Scientist: The target is the LexA repressor DNA-binding domain-containing protein from Bacillus infantis.
Target sequence: MDYYYDEDRKTREEQVEEKEQAVLDAIEKLTERMSYSPSVGEITSACQSIKSKSTTHAYLKRLQRKGFIDWEPHSMRTIKIIKSSSAD
Starting nanobody, the first template: QVQLQESGGGLVQPGGSLRLSCAASGSISSILEMGWYRQTPGNQRELVATIYISGGIDYADSLKGRFTISRENAENTVYLQMNSLKPEDTAIYYCKYRGYTRNEPRGPYWGQGTQVTVSS

Folding the sequences together gives this model.
């Protein structure tokens, strides 16, 4: 008989959201700095909470699936953040 | 800083319907997602529905088919249509906003909650 205490206040959702934000921040910051879209490797280097390119790639796919970015995974420098059209 | 204004809660009979609305205002640049969570005494908040910037939608599995989330295209307002309400839907419903603002703050932001009571 196994008991599980529900003491974990930080959900998987919160952990994922933190990394999603970190990737989005890196994309925006790097794009502003370089004036072109960053590579997966450049994003990974800019995200302290993500240690590998494969993990970064997985988050890029998540962000695309949720519609936060548009991206061609097999093409370099195609990442764009989806923004509201009614910015005023 | 983002403010959320919830409305539409109240008392309803079993089988009835309610429509919740949540309007976001303040320093809004990009909305990643807006949605609804609910909470009963002694329990954690649970997902009801969320809509993403792209229009993609996630529902709690148990609520799909009875609840529908929608958004007005050119504004920062989401709606939750709740049909076929049951006593177990009685809860405080919270609006959640999550935005993309590199500077700060980016959320999540939560509304104050609106009470929904389903009772005879």
């Amino acid at each position: 008989m196994d008991y599980y205490y529900d003491e974990d206040r930080k959900t998987r959702e919160e952990q994922v959201e933190e990394k999603e934000q970190a990737v989005l921040d890196a994309i925006e910051k790097l794009t502003e700095r370089m004036s072109y879209s960053p590579s997966v490797g450049e994003i990974t280097s800019a995200c302290q909470s993500i240690k590998s390119k494969s993990t970064t790639h997985a988050y890029l796919k998540r962000l695309q699936r949720k519609g936060f970015i548009d991206w061609e995974p097999h093409s370099m420098r195609t990442i764009k953040i989806i923004k509201s059209s009614s910015a005023d | 800083q983002v403010q959320l204004q919830e409305s539409g809660g109240g008392l309803v009979q079993p089988g009835g319907s309610l429509r919740l609305s949540c309007a976001a205002s303040g320093s809004i640049s990009s909305i990643l997602e807006m949605g609804w969570y609910r909470q009963t005494p002694g329990n954690q908040r649970e997902l009801v529905a969320t809509i993403y910037i792209s229009g993609g939608i996630d529902y709690a599995d148990s609520l799909k088919g009875r609840f529908t989330i929608s958004r007005e295209n050119a504004e920062n307002t989401v709606y939750l249509q709740m049909n076929s309400l049951k006593p177990e839907d009685t809860a405080i419903y919270y609006c959640k906003y999550r935005g993309y603002t590199r500077n700060e703050p980016r959320g999540p932001y939560w509304g104050q909650g609106t009470q929904v009571t389903v009772s005879s």
Every structure and binding outcome we discuss is computed by a prediction model, not measured. For the first step, take p.Ser30Gly in CDR1, p.Tyr52Asp and p.Ile53Met in CDR2, and p.Arg98Ile in CDR3. Is this variant predicted to be a poorer binder than the template?

Colleague: Yes, a poorer binder is predicted, so the template stays. Counting straight along each chain, the template's Tyr52 packs on the target's Lys66 and Phe68, and Ile53 on Phe68, Ile82 and Lys83. Arg98 pairs with Glu20. The variant gives no reliable complex, so its new contacts are unknown. Asp52 probably suits Phe68 poorly, being charged and lacking a ring, but four swaps came together and none can be singled out.

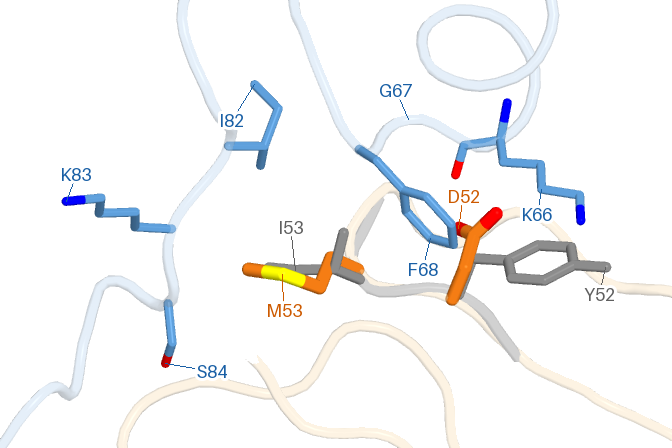
Close-up of p.Tyr52Asp and p.Ile53Met near target residues Lys66, Phe68 and Ile82, with the old side chains gray, the new ones orange and the target blue, the variant laid onto the earlier design's pose. In every panel, a dashed line is a polar contact in that particular model; the discussion ignores those that don't recur across predictions.

Scientist: The next step combines p.Glu33Met in CDR1 with p.Tyr100Leu, p.Thr101Asn and p.Arg102Asn in CDR3. Does that compromise predicted recognition of the target?

Colleague: Yes, recognition is predicted to suffer, and the template is kept. Its Tyr100 packs on the target's Ile81, while Glu33 sits near Glu17, a like charge. Thr101 and Arg102 have no steady contact. Leu100 is still greasy but has no aromatic ring, which may matter beside Ile81. The model can't place this variant with confidence, so the blame can't be divided.

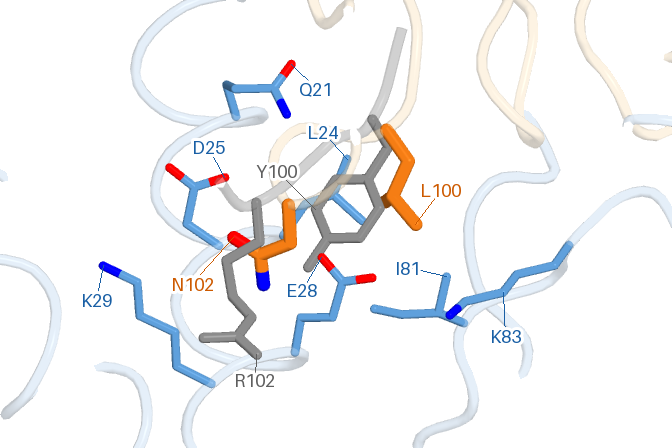
Close-up of p.Tyr100Leu and p.Arg102Asn, with target residues including Glu28, Ile81 and Lys83.

Scientist: Now two CDR3 swaps, p.Arg98Phe and p.Pro108Lys. Do they bring about stronger predicted binding than the template's?

Colleague: Yes, stronger binding is predicted, and this variant becomes the template. Arg98 had a salt bridge with Glu20 and a hydrogen bond to Gln21, but also lay near Lys66, a like charge. Phe98 instead packs on Gln21, Leu24 and Phe68. Pro108 touched nothing steadily; Lys108 forms a salt bridge with Glu17. Elsewhere, Ser54 gains hydrogen bonds to the backbone of Arg65 and Lys66, and Gln44 gains one to the backbone of Arg9. A nonpolar ring near Leu24 and Phe68, plus a positive charge by Glu17, plausibly helps, though the two swaps aren't separated.

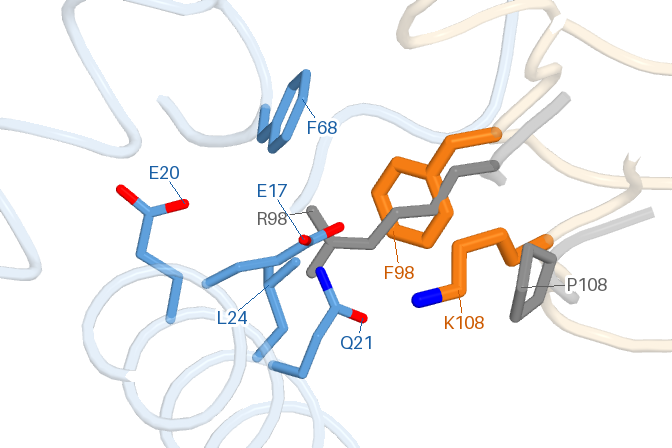
Close-up of p.Arg98Phe and p.Pro108Lys, with target residues including Glu17, Gln21, Leu24 and Phe68.

Scientist: On that new template, what's the predicted verdict on p.Tyr52Leu and p.Ile53Leu in CDR2 with p.Phe98Leu and p.Arg106Lys in CDR3?

Colleague: Unfavourable, with far weaker binding predicted; the template stays. It has Tyr52 on Lys66 and Phe68, Ile53 on Gly67 and Phe68, and Phe98 on Gln21, Leu24 and Phe68. Arg106 packs on Leu24 and pairs with Asp25 and Glu28. No dependable pose emerges for the variant. Two aromatic rings are lost at once, a likely cost around Phe68, but the four swaps can't be told apart.

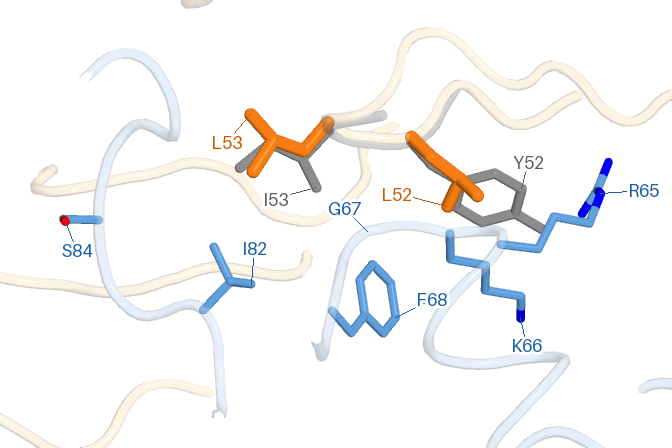
Close-up of p.Tyr52Leu and p.Ile53Leu near target residues Lys66, Gly67 and Phe68, the variant laid onto the earlier design's pose.

Scientist: Next, p.Ser30Thr and p.Leu32Phe in CDR1 with p.Phe98Tyr and p.Arg106Ile in CDR3. Is this predicted to be a poorer binder than the template?

Colleague: Yes, a poorer one, so nothing carries forward. This time there is a pose, but it shifts. Thr30 loses Ser30's hydrogen bond to the backbone of Lys83, and Phe32 has little hold on Phe68. Tyr98 moves to Glu17, leaving Leu24 and Phe68. Ile106 packs on Gln21, but being uncharged it can't keep the salt bridges to Asp25 and Glu28, a likely part of the loss. Glu33 does gain a salt bridge with Lys66, evidently not enough to compensate.

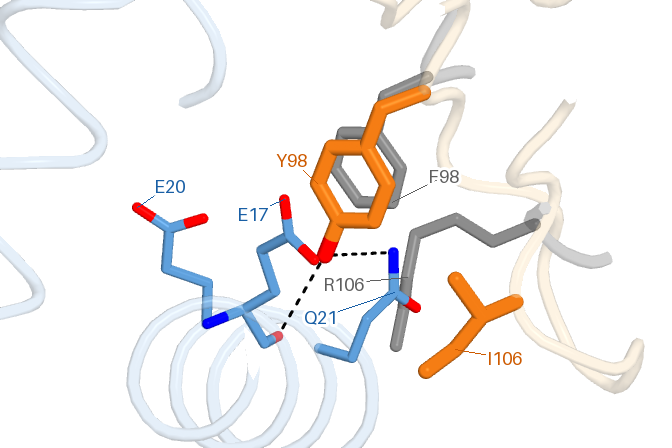
Close-up of p.Phe98Tyr and p.Arg106Ile with target residues Glu17, Glu20 and Gln21, the old binder laid onto the new pose.

Scientist: A single swap now: p.Ser54Asp in CDR2. Does it compromise predicted recognition?

Colleague: Yes, severely, by prediction, and the template is unchanged. Ser54 packs on Lys66; its side chain hydrogen-bonds to the backbone of Arg65 and Lys66, and its own backbone bonds to that of Lys66. With Asp54, the model finds no trustworthy arrangement. Since nothing else changed, the loss belongs to this swap. A negative charge near two positive residues might sound helpful, but the larger, charged side chain seems not to suit the spot.

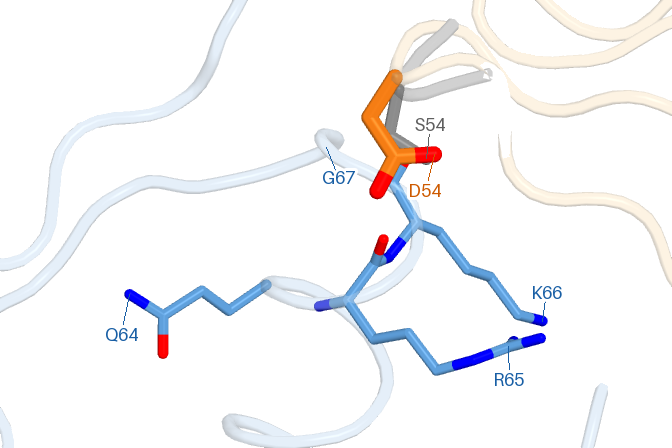
Close-up of p.Ser54Asp with target residues Arg65, Lys66 and Gly67, the variant laid onto the earlier design's pose.

Scientist: The next step spans three loops: p.Ser30Trp and p.Glu33Trp in CDR1, p.Asp58Gln in CDR2 and p.Tyr100Ser in CDR3. Does it bring stronger predicted binding?

Colleague: No, binding is predicted to weaken greatly, and the template holds. There, Ser30 hydrogen-bonds to the backbone of Lys83, Asp58 pairs with Arg65, and Tyr100 packs on Lys83 and hydrogen-bonds to Glu28. Glu33 has only a marginal contact with Phe68. The variant's placement is too uncertain to read. Gln58 lacks the charge to pair with Arg65, one possible cost among four.

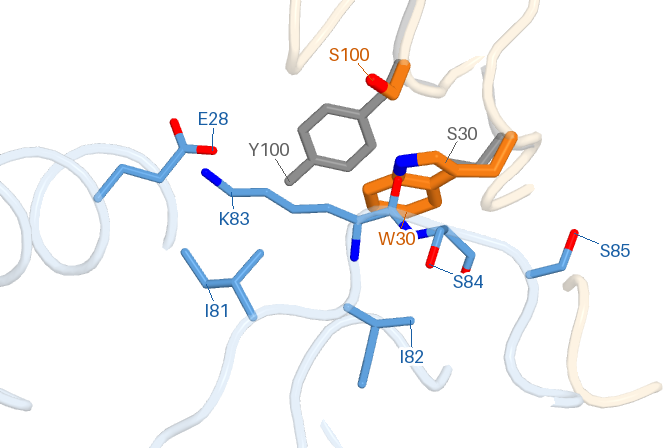
Close-up of p.Ser30Trp and p.Tyr100Ser, with target residues including Glu28, Ile81 and Lys83, the variant laid onto the earlier design's pose.

Scientist: Another single swap, p.Gly56Ala in CDR2. What's the predicted verdict?

Colleague: Favourable: better binding is predicted, and Ala56 joins the template. Gly56 had no steady contact, whereas Ala56 packs on the target's Arg65. Neighbouring Ile57 also gains a hydrogen bond from its backbone to Arg65. The added methyl group probably supplies a little useful contact surface, and here the credit is clean.

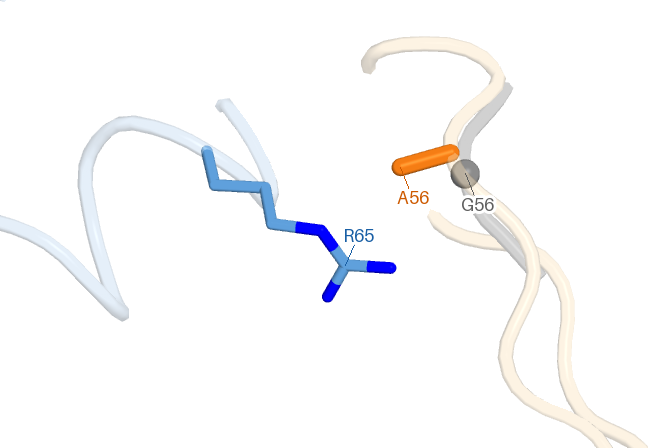
Close-up of p.Gly56Ala beside target residue Arg65.

Scientist: From there, p.Tyr52Met and p.Ser54Thr in CDR2 plus p.Phe98Met and p.Lys108Ala in CDR3. Is the variant predicted to be a poorer binder?

Colleague: Yes, a far poorer one, and the template stays. It has Tyr52 on Lys66 and Phe68, Ser54 bonded to the backbone of Arg65 and Lys66, Phe98 on Gln21 and Phe68, and Lys108 paired with Glu17. No pose for the variant is firm enough to interpret. Ala108 can't form a salt bridge, and both rings are gone; either could contribute, but the step doesn't isolate them.

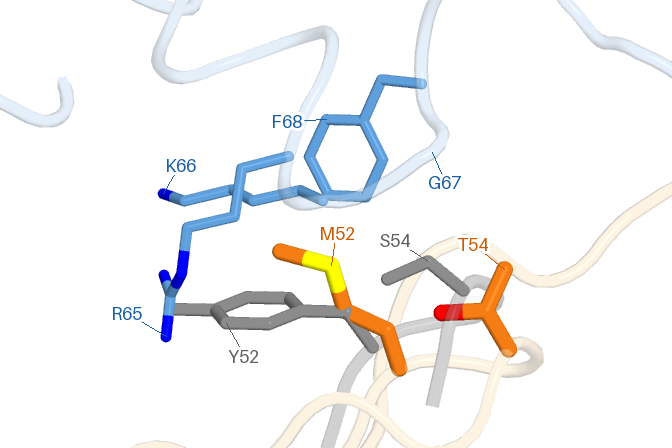
Close-up of p.Tyr52Met and p.Ser54Thr with target residues Arg65, Lys66, Gly67 and Phe68, the variant laid onto the earlier design's pose.

Scientist: Next, p.Leu32Val in CDR1 and p.Ser54Glu in CDR2. Do they compromise predicted recognition?

Colleague: Yes, heavily, according to the prediction; neither is kept. Leu32 packs on Phe68, and Ser54 makes its usual contacts with Arg65 and Lys66. The variant again has no reliable pose. Glu54 is bigger than serine and charged, so it may fail as Asp54 seemed to, though Val32 changes alongside it.

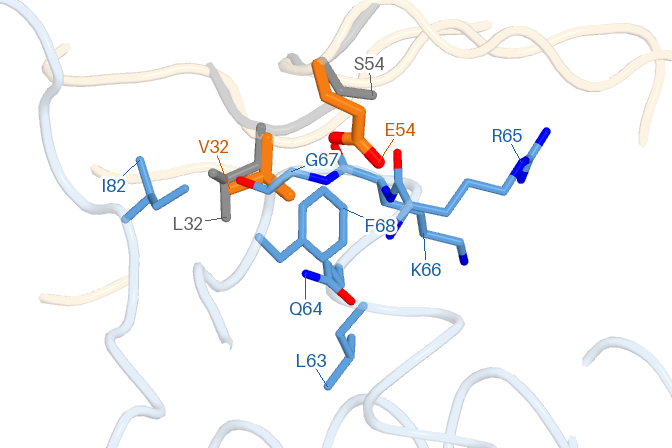
Close-up of p.Leu32Val and p.Ser54Glu, with target residues including Arg65, Lys66 and Phe68, the variant laid onto the earlier design's pose.

Scientist: And p.Glu33Ile in CDR1 with p.Asp58Gly in CDR2: stronger predicted binding than the template?

Colleague: No, much weaker binding is predicted, and the template remains. Glu33 only grazes Phe68, while Asp58 has a salt bridge with Arg65. Gly58 has no side chain to replace that charge, a reasonable suspect. The variant's own contacts can't be read, and the role of Glu33 stays unclear.

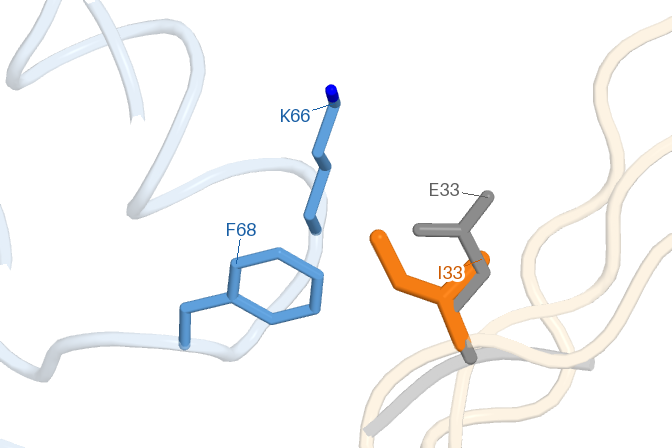
Close-up of p.Glu33Ile with target residues Lys66 and Phe68, the variant laid onto the earlier design's pose.

Scientist: Now p.Ser30Leu in CDR1 and p.Tyr100Trp in CDR3. What's the predicted verdict?

Colleague: Favourable: improved binding is predicted, and both swaps enter the template. Leu30 gives up Ser30's hydrogen bond to the backbone of Lys83 but packs on Ile82, Lys83, Ser84 and Ser85. Trp100 gives up Tyr100's hydrogen bond to Glu28, yet packs on Ile81 and Lys83 and hydrogen-bonds to the backbone of Ile82. Larger nonpolar surfaces probably suit this isoleucine-containing loop, though the two contributions aren't separated.

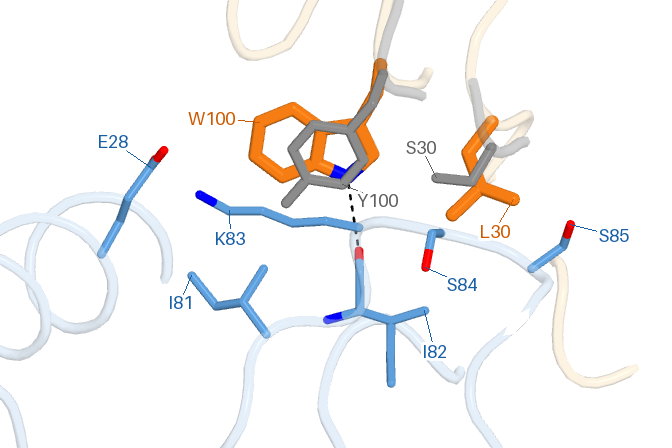
Close-up of p.Ser30Leu and p.Tyr100Trp, with target residues including Ile81, Ile82, Lys83 and Ser84.

Scientist: Four CDR3 swaps next: p.Lys96Arg, p.Arg102Ser, p.Glu104Gly and p.Pro105Arg. Is this predicted to be a poorer binder than the template?

Colleague: No, a better one, and it becomes the template. The contacts don't explain why. Arg96 keeps Lys96's salt bridge with Glu17, and positions 102, 104 and 105 have no steady target contact before or after. The gain belongs to the set, not to any one swap.

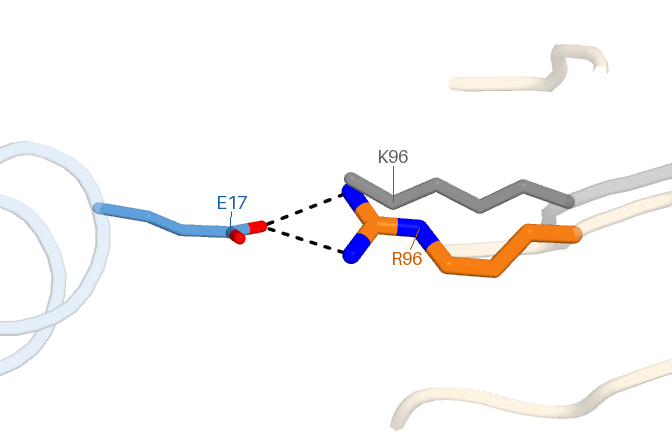
Close-up of p.Lys96Arg beside target residue Glu17.

Scientist: On that template, p.Tyr52Glu in CDR2 and p.Phe98Tyr in CDR3. Is predicted recognition compromised?

Colleague: Yes, badly, so the template stands. Tyr52 packs on Lys66 and Phe68, and Phe98 on Gln21 and Phe68. Glu52 could in principle attract Lys66, but it brings a charge and no ring to Phe68, which may be the greater cost. The model offers no secure pose, and Tyr98 could share the blame.

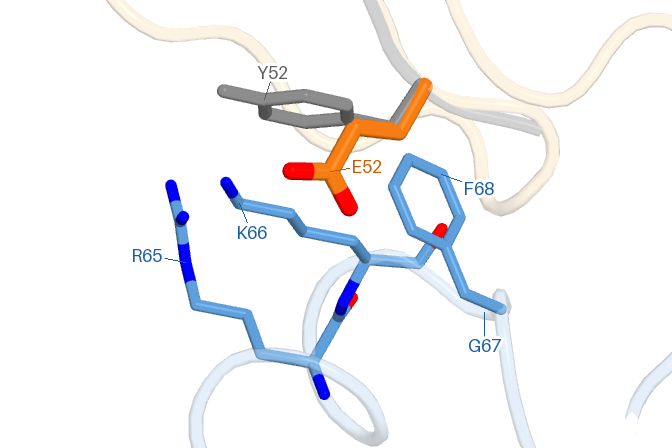
Close-up of p.Tyr52Glu with target residues Arg65, Lys66, Gly67 and Phe68, the variant laid onto the earlier design's pose.

Scientist: Then p.Ser54Trp in CDR2 with p.Arg106Tyr in CDR3. Does stronger binding come out of the prediction?

Colleague: No, binding is predicted to be far weaker, and the template is retained. Ser54 lies close against Lys66, and Trp54 is much bulkier, so crowding is plausible. Arg106 packs on Leu24 and pairs with Asp25 and Glu28; neutral Tyr106 can't form those salt bridges. Without a credible pose, the two effects stay entangled.

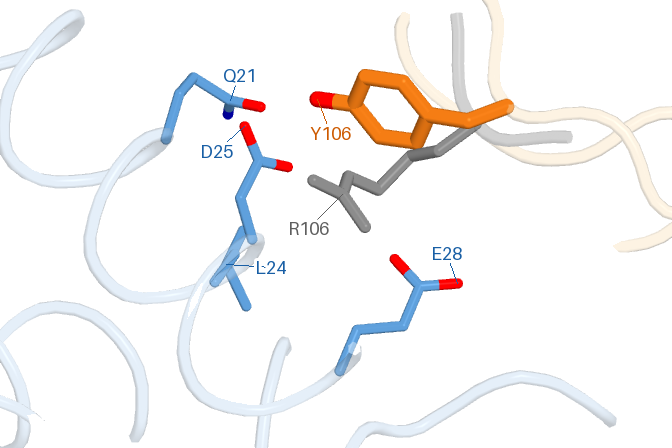
Close-up of p.Arg106Tyr with target residues Gln21, Leu24, Asp25 and Glu28, the variant laid onto the earlier design's pose.

Scientist: What's the predicted verdict on p.Tyr52Phe alone, in CDR2?

Colleague: Neutral. Predicted binding is about the same, and the template keeps Tyr52. Phe52 packs on Lys66 and Phe68 just as Tyr52 does. That suggests the ring matters here and the hydroxyl adds little.

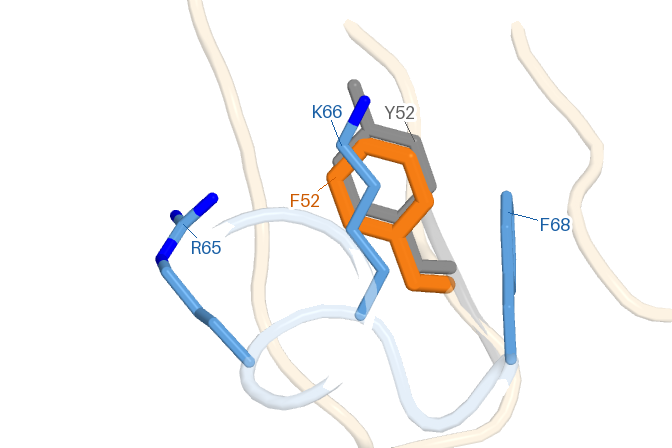
Close-up of p.Tyr52Phe with target residues Arg65, Lys66 and Phe68.

Scientist: Next, p.Leu32Val in CDR1 with p.Lys108Gln in CDR3. Poorer than the template, by prediction?

Colleague: Yes, far poorer, and neither swap is kept. Val32 still packs on Phe68, but Gln108, being uncharged, loses the salt bridge with Glu17 and has only faint contact with Tyr3 and Glu17. Glu33 and Phe98 also lose their packing on Phe68. The missing charge is a likely contributor, though Val32 isn't cleared.

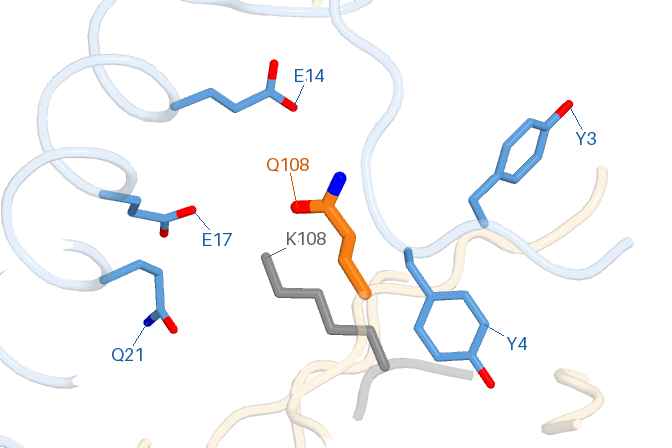
Close-up of p.Lys108Gln, with target residues including Tyr3, Glu14, Glu17 and Gln21.

Scientist: And p.Ser54His in CDR2 with p.Arg106Asn in CDR3: is recognition compromised in the prediction?

Colleague: Yes, greatly, and the template is unchanged. His54 loses Ser54's contacts with Arg65 and Lys66, keeping only a weak touch on Gly67. Asn106 hydrogen-bonds to Gln21 but loses Leu24 and the salt bridges to Asp25 and Glu28, as expected without a positive charge. Ala56 and Ile57 lose Arg65 too, and Lys108 trades its salt bridge with Glu17 for a hydrogen bond to Gln21. The damage is broad and can't be pinned on one swap.

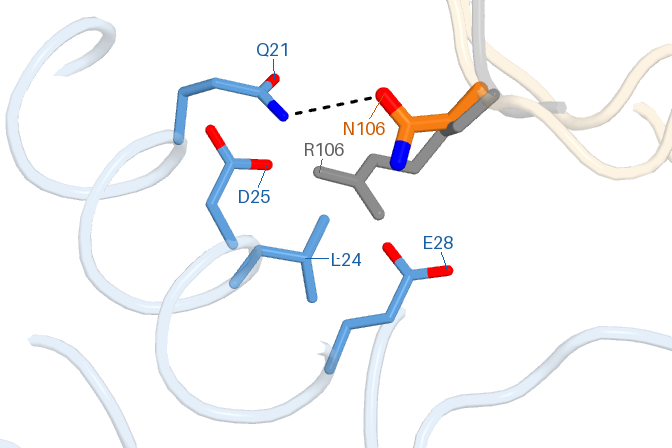
Close-up of p.Arg106Asn with target residues Gln21, Leu24, Asp25 and Glu28.

Scientist: Now p.Ile53Asn in CDR2 with p.Arg106Tyr in CDR3. Stronger predicted binding?

Colleague: No, weaker binding is predicted, and the template stays. Asn53 swaps Ile53's packing on Gly67 for hydrogen bonds to the backbone of Lys66 and Gly67. Tyr106 still packs on Leu24, Asp25 and Glu28 and hydrogen-bonds to both acids, but has no charge for salt bridges. That may be part of the cost; Asn53 could be another.

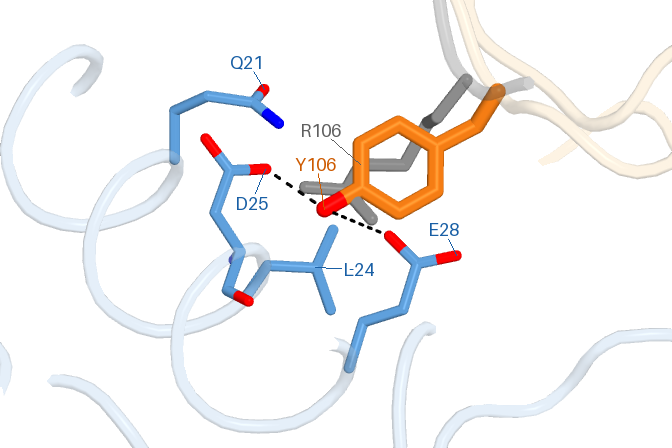
Close-up of p.Arg106Tyr with target residues Gln21, Leu24, Asp25 and Glu28.

Scientist: So which design leads overall?

Colleague: The template set by the p.Lys96Arg, p.Arg102Ser, p.Glu104Gly and p.Pro105Arg step, predicted to bind far better than the starting nanobody. Whether it really binds is unknown.
Final nanobody: QVQLQESGGGLVQPGGSLRLSCAASGSISLILEMGWYRQTPGNQRELVATIYISGAIDYADSLKGRFTISRENAENTVYLQMNSLKPEDTAIYYCRYFGWTSNGRRGKYWGQGTQVTVSS

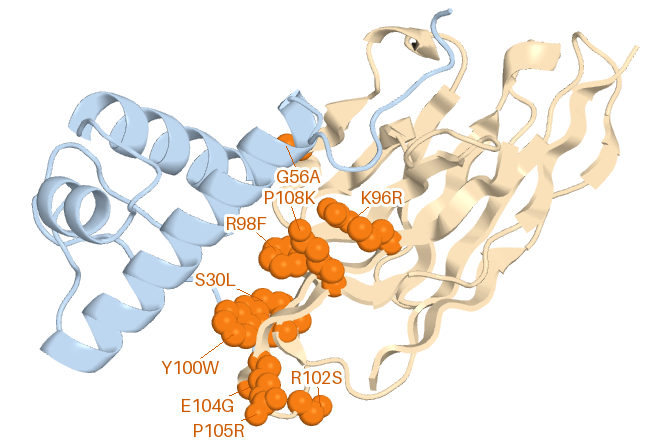
The whole final complex, with the target pale blue, the binder pale orange and the side chains that differ from the start shown as orange spheres.

Scientist: What does this target want from a binder?

Colleague: The predictions favor an aromatic ring at 52, against Lys66 and Phe68: Phe matches Tyr, while Asp, Leu, Met and Glu all appear in losing combinations. They favor Phe at 98, near Gln21 and Phe68; Ile, Leu, Met and Tyr fare worse there, always alongside other swaps. Keep Ser54 small: Asp fails alone, and Thr, Glu, Trp and His fail in company. Ala56 is a clean gain beside Arg65.

For the acidic helix, the predictions favor positive charge: Arg96 and Lys108 toward Glu17, and Arg106 toward Asp25 and Glu28. Asp58 answers Arg65 with the opposite charge. Losing the charge at 58, 106 or 108 always accompanies weaker predicted binding, though never in isolation. Against the loop from Ile81 to Ser85, Leu30 and Trp100 are favored as a pair. Leu32 and Ile53 are best left alone for now, as is Glu33, whose contacts don't explain its value. Above all, avoid bulk or negative charge at 54 and the loss of the ring at 52.